# Fitting a nanobody to an ester cyclase

A loop methionine sits at the heart of this site on an ester cyclase from the Terrabacteria group, surrounded by other methionines, prolines and phenylalanines. Every structure and verdict on binding here is a computed prediction, untested by experiment.

Target sequence: MDAHRNKQNLQRLYDEVMNDHRVDAADELITPDRPDHDPNLPPEFTEGREGFKRLFEMFIEAFPDLSFRNEHMVAEGDLVAAHSLMRGTHRGAFMGIPPTGRSFSVYASDVCRFTDDGLISEHWGVFDMGSLMGQLGVSPPDRA

Starting nanobody: EVQLVESGGGLVQAGGSLRLSCVASGIILGGWGTAWYRQPPGNERDWVATIFQEYTGYADSVKGRFTVSRDNAKNTLYLQMNSLEPEDTATYYCWDFSHNIWGQGTLVTVSS

Numbering runs sequentially along each chain, without an antibody scheme. That methionine is target M95, initially met by binder W32, T50, F52, W95 and F97. Each variant mutates the parent sequence, the best nanobody so far, and is compared with it.

## 1. S98->L

Binder S98 in CDR3 only grazes target P42 and E44. What does leucine do here?

Result: The variant ranks better and becomes the parent sequence. L98 rests against target P42, whose nonpolar ring probably suits leucine better than serine, although binder W32 loses some contacts.

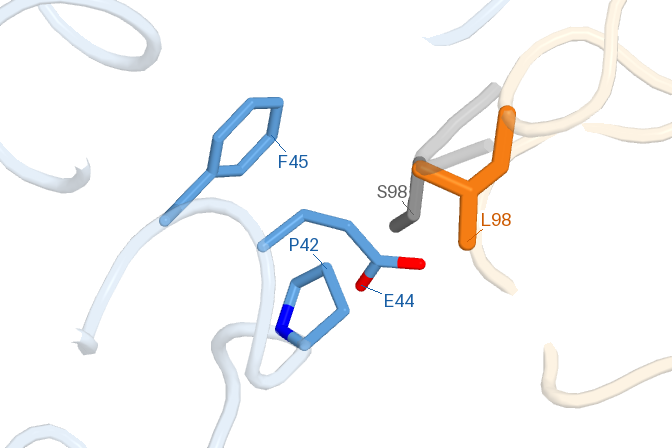
S98->L beside target P42, E44 and F45, with the old side chain gray, the new one orange and target residues blue. The close-ups each come from a single predicted structure, whose polar contacts are dashed; the discussion ignores those that don't recur across predictions.

## 2. W32->Y and Y55->S

Binder W32 in CDR1 lies against target N40, L41 and P42. Binder Y55 in CDR2 meets target M129, G130 and M133, hydrogen bonding to the G130 backbone. What if both shrink?

Result: A large predicted loss, with no reliable binding pose. Reduced aromatic surface may be responsible, but the two effects cannot be separated.

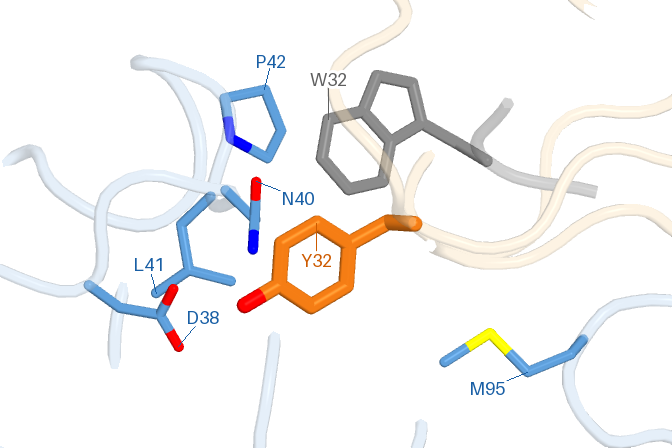
W32->Y beside target D38, N40, L41, P42 and M95.

## 3. T56->A

Binder T56 in CDR2 brushes target V138 and S139. How does alanine compare?

Result: The mutation is predicted to be harmless, but brings no gain and is not kept. Alanine brushes the same residues, suggesting that the threonine side chain contributes little.

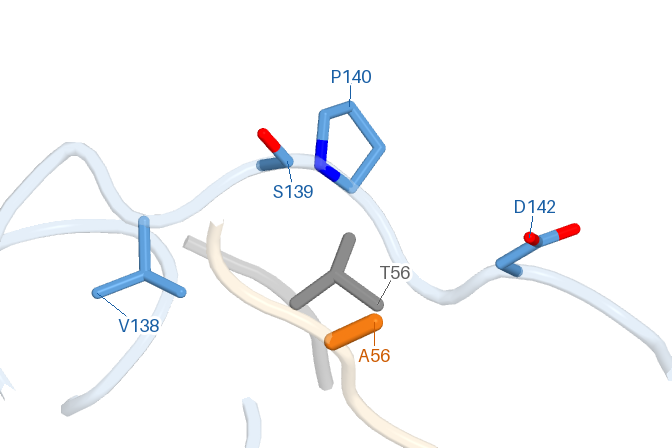
T56->A near target V138, S139, P140 and D142.

## 4. G33->T

Binder G33 in CDR1 scarcely reaches target M95. What happens when it acquires a side chain?

Result: The variant ranks worse. T33 does contact target M95, but binder T50 and F97 lose packing against target G96, and binder F52 leaves target M133. The added bulk may displace its neighbors.

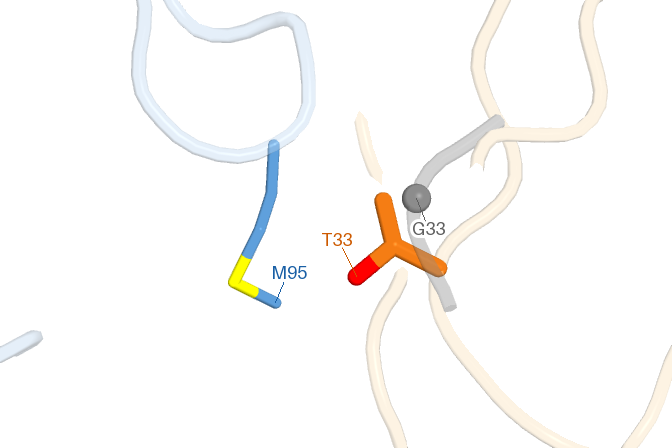
G33->T next to target M95.

## 5. G33->P and L98->D

Binder G33 skims target M95, while binder L98 leans on target P42. How do proline and aspartate fare?

Result: This is a far poorer predicted binder, with an uncertain placement. Proline may distort CDR1, and aspartate would bring charge to a nonpolar contact; either could be responsible.

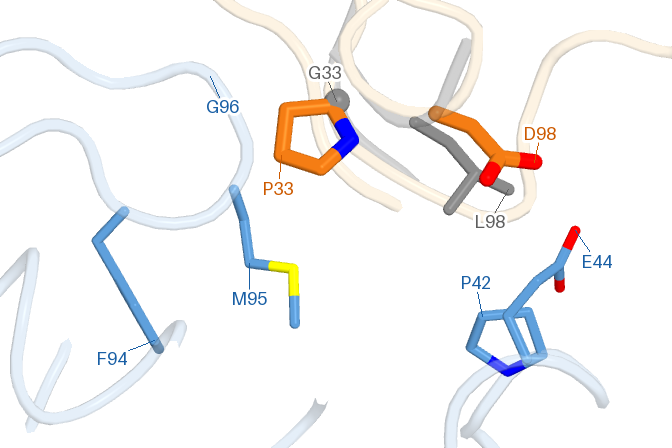
G33->P and L98->D laid onto the parent's pose, with target P42, E44, F94, M95 and G96.

## 6. G33->Y

What does an aromatic ring do in place of binder G33, just within reach of target M95?

Result: Predicted affinity is far lower, and no dependable pose emerges. Tyrosine probably needs more room than this position offers.

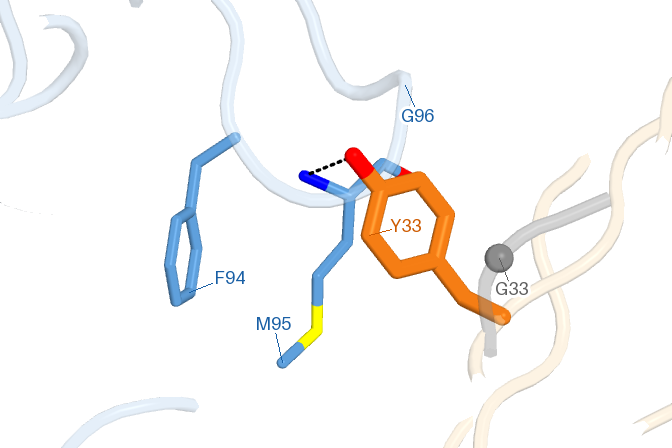
G33->Y beside target F94, M95 and G96.

## 7. E54->Y

Binder E54 in CDR2 sits against target P141. What follows from exchanging its charge for a ring?

Result: The mutation is predicted to be harmful. Y54 still meets target P141 and binder W32 gains contacts, so the contacts do not explain the loss.

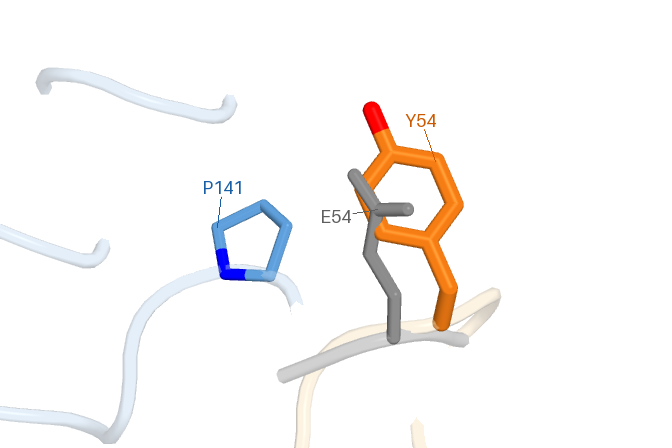
E54->Y next to target P141.

## 8. T50->I

Binder T50 in CDR2 touches target G96 and I97 and hydrogen bonds to the G96 backbone. How does isoleucine compare?

Result: It ranks worse, and the complex cannot be modelled with confidence. Isoleucine lacks a hydroxyl, so the missing hydrogen bond is a likely cause, perhaps along with extra bulk.

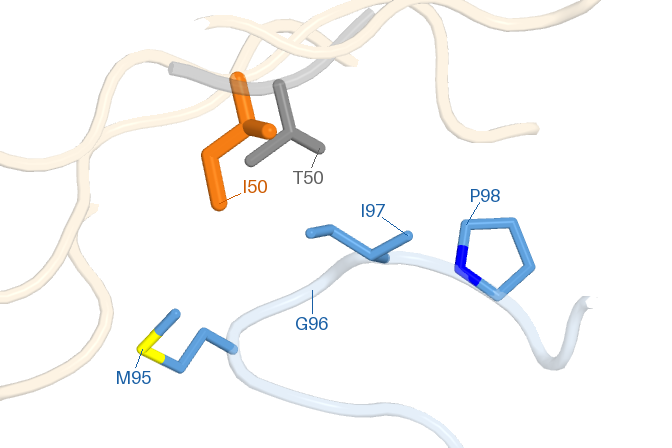
T50->I along target M95, G96, I97 and P98.

## 9. W32->Y and F97->P

Binder W32 contacts target N40, L41 and P42, while binder F97 in CDR3 contacts target M58, A93, M95 and G96. What does replacing both do?

Result: A predicted loss. Y32 reaches target P42, F45, M58 and M95, while P97 retains only target G96. The smaller aromatic ring or a constrained CDR3 could each account for it.

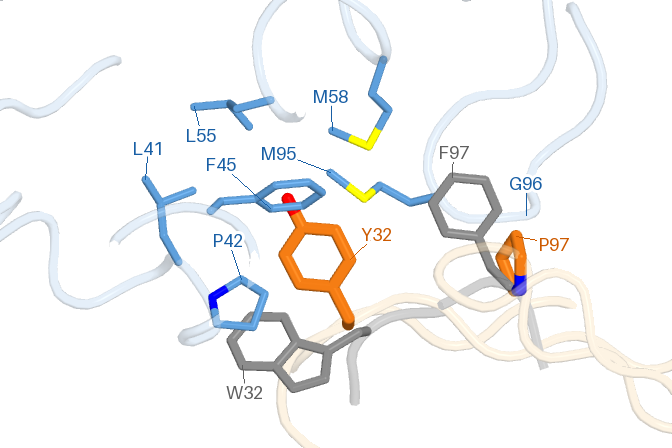
W32->Y and F97->P among target L41, P42, F45, L55, M58, M95 and G96.

## 10. W32->P

Binder W32 lines the target loop from N40 to P42. What if proline takes its place?

Result: The variant ranks far worse and has no trustworthy pose. Proline removes the broad indole surface and restricts the backbone, and both changes may matter.

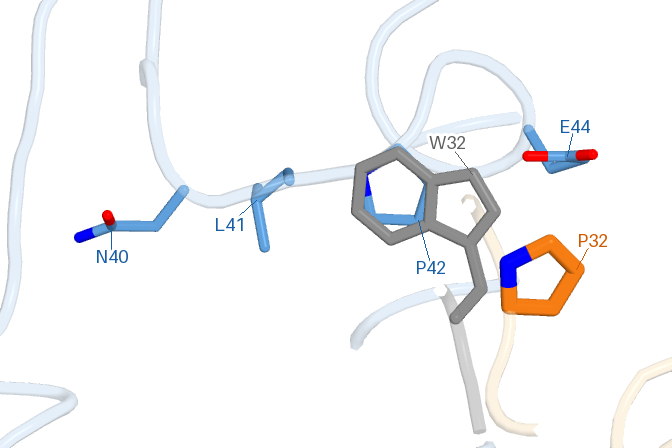
W32->P near target N40, L41, P42 and E44.

## 11. F52->S

Binder F52 in CDR2 nestles among target M95, M129 and M133. How does a small polar residue fare there?

Result: Predicted affinity is lower, and the binding geometry is unresolved. Methionines pack well against aromatic rings, an interaction serine probably cannot replace.

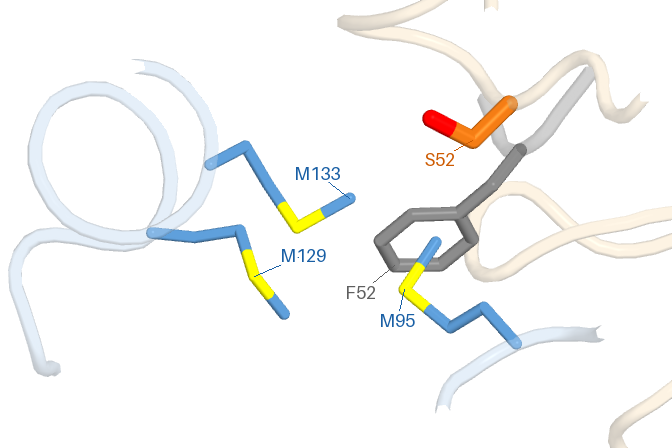
F52->S among target M95, M129 and M133.

## 12. F52->Y

What if binder F52 keeps its ring among those same methionines and adds a hydroxyl?

Result: The variant is a poorer predicted binder. Y52 retains target M95 and M129 but loses M133, and binder T50 loses its hydrogen bond to target G96. The hydroxyl may shift the ring within this nonpolar cluster.

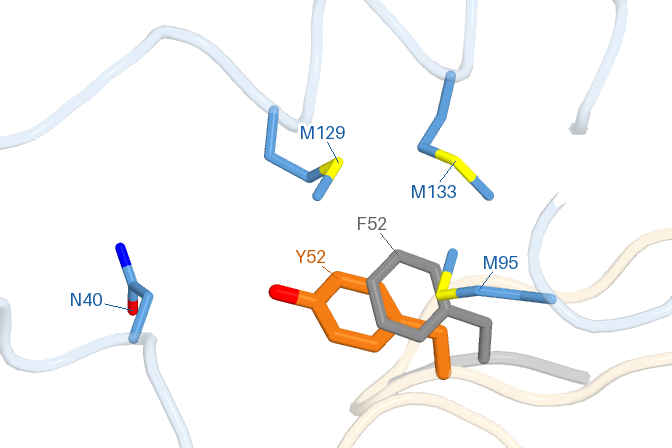
F52->Y with target N40, M95, M129 and M133.

## 13. F52->T

How does branched threonine compare with binder F52 against target M95, M129 and M133?

Result: It ranks worse, leaving the pose in doubt. Like serine, threonine is probably too small and polar for this patch.

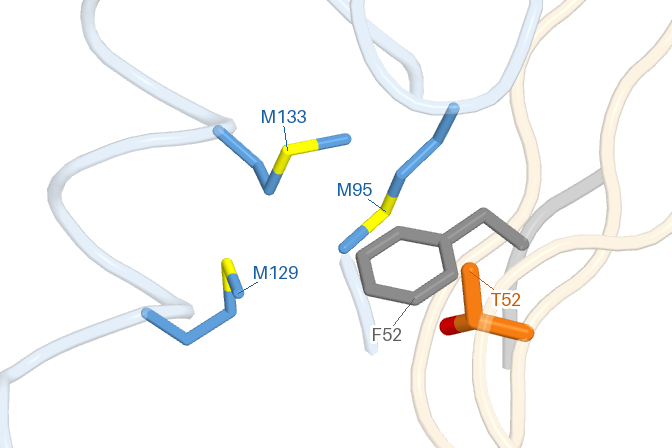
F52->T facing target M95, M129 and M133.

## 14. G57->S and F97->N

Binder G57 in CDR2 grazes target V138, and binder F97 touches target M58, A93, M95 and G96. What happens with polar residues at both positions?

Result: A predicted gain, and both mutations enter the parent sequence. S57 meets target I97, N97 retains target M95, and binder L98 adds target E44. The new contacts may outweigh the lost ring, but neither mutation can be credited alone.

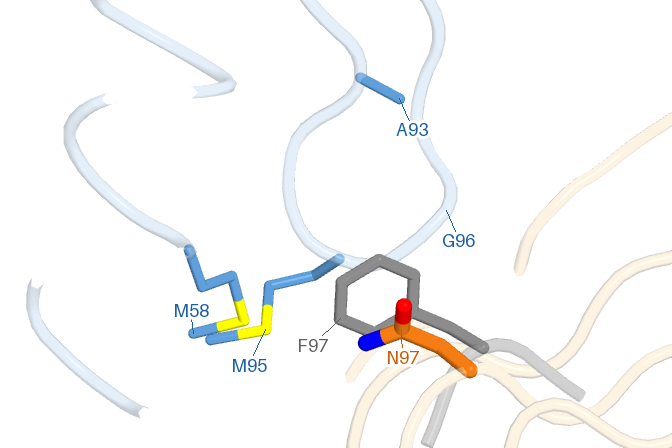
F97->N beside target M58, A93, M95 and G96.

## 15. T34->N

Binder T34 in CDR1 has no consistent contact with the target. Does asparagine change anything?

Result: The mutation is predicted to be helpful and is carried forward. N34 makes no lasting contact either, so the contacts offer no explanation; an effect on loop shape is possible.

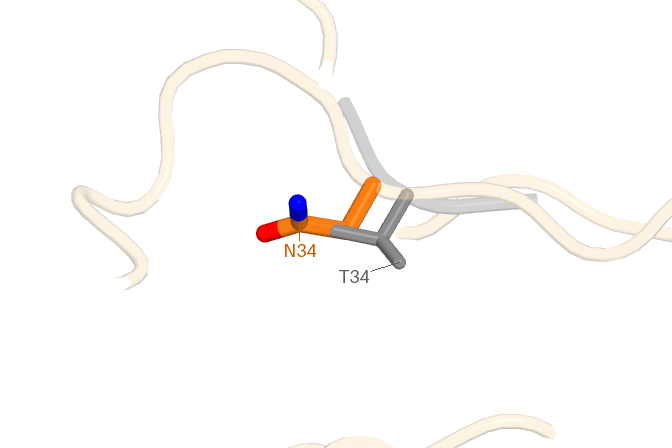
T34->N, with no target residue close enough to draw.

## 16. G33->L

In the current parent sequence, binder G33 still only skims target M95. What does nonpolar leucine do?

Result: Predicted affinity is much lower, with no convincing pose. Together with the earlier substitutions here, this suggests a need for glycine's small size or backbone freedom.

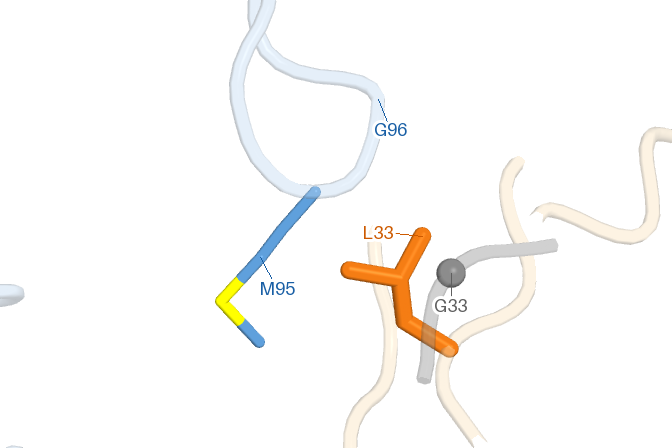
G33->L near target M95 and G96.

## 17. Y55->M

Binder Y55 now lies against target M133, V138, P140 and P141. How does a flexible methionine compare?

Result: The variant is a better predicted binder and is kept. M55 retains only target M133, but binder T56 gains a backbone-to-backbone hydrogen bond with target S139, and binder W32 reaches target F59 and M129. Despite some lost contacts, the slimmer side chain may let CDR2 settle closer.

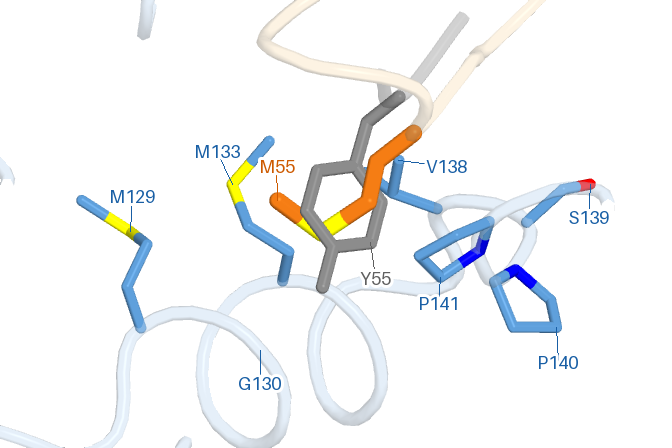
Y55->M among target M129, G130, M133, V138, S139, P140 and P141.

## The final design

Variant 17 is the best overall, carrying S98->L, G57->S, F97->N, T34->N and Y55->M. It ranks far better than the start, and its interface is predicted with confidence.

Final nanobody: EVQLVESGGGLVQAGGSLRLSCVASGIILGGWGNAWYRQPPGNERDWVATIFQEMTSYADSVKGRFTVSRDNAKNTLYLQMNSLEPEDTATYYCWDNLHNIWGQGTLVTVSS

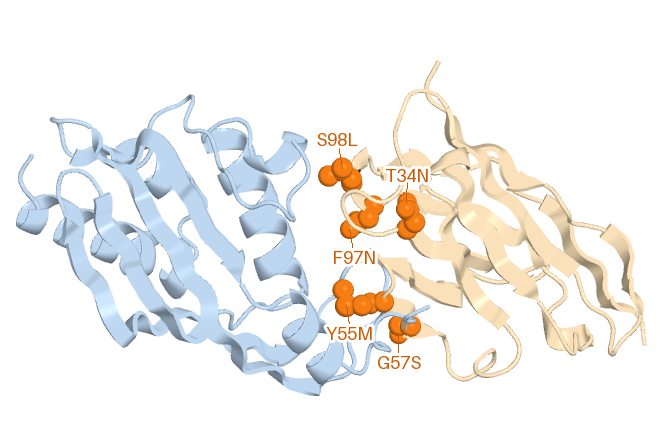
The final complex, with the target pale blue, the binder pale orange and side chains that differ from the start as orange spheres.

## What this target wants

The predictions favor aromatic side chains against the methionine-rich center. Binder W32 spans target L41, P42, F45, L55, M58, F59, M95 and M129, while binder F52 meets target M95 and M129.

Along the target loop from M95 to P98, binder W47 and W95 supply nonpolar surface, T50 hydrogen bonds to the backbone, and S57 adds a small contact. At the edges, the models favor binder leucine at 98 against target P42 and methionine at 55 against target M133. Binder H99 hydrogen bonds to target E44, and binder T56 pairs with target S139 through its backbone.

The predictions also favor keeping binder G33 and E54 and placing asparagine at 34, while position 97 need not be aromatic, at least alongside S57. They disfavor added bulk at 33, proline at 32, isoleucine at 50, tyrosine at 54 and hydroxyl-bearing side chains at 52.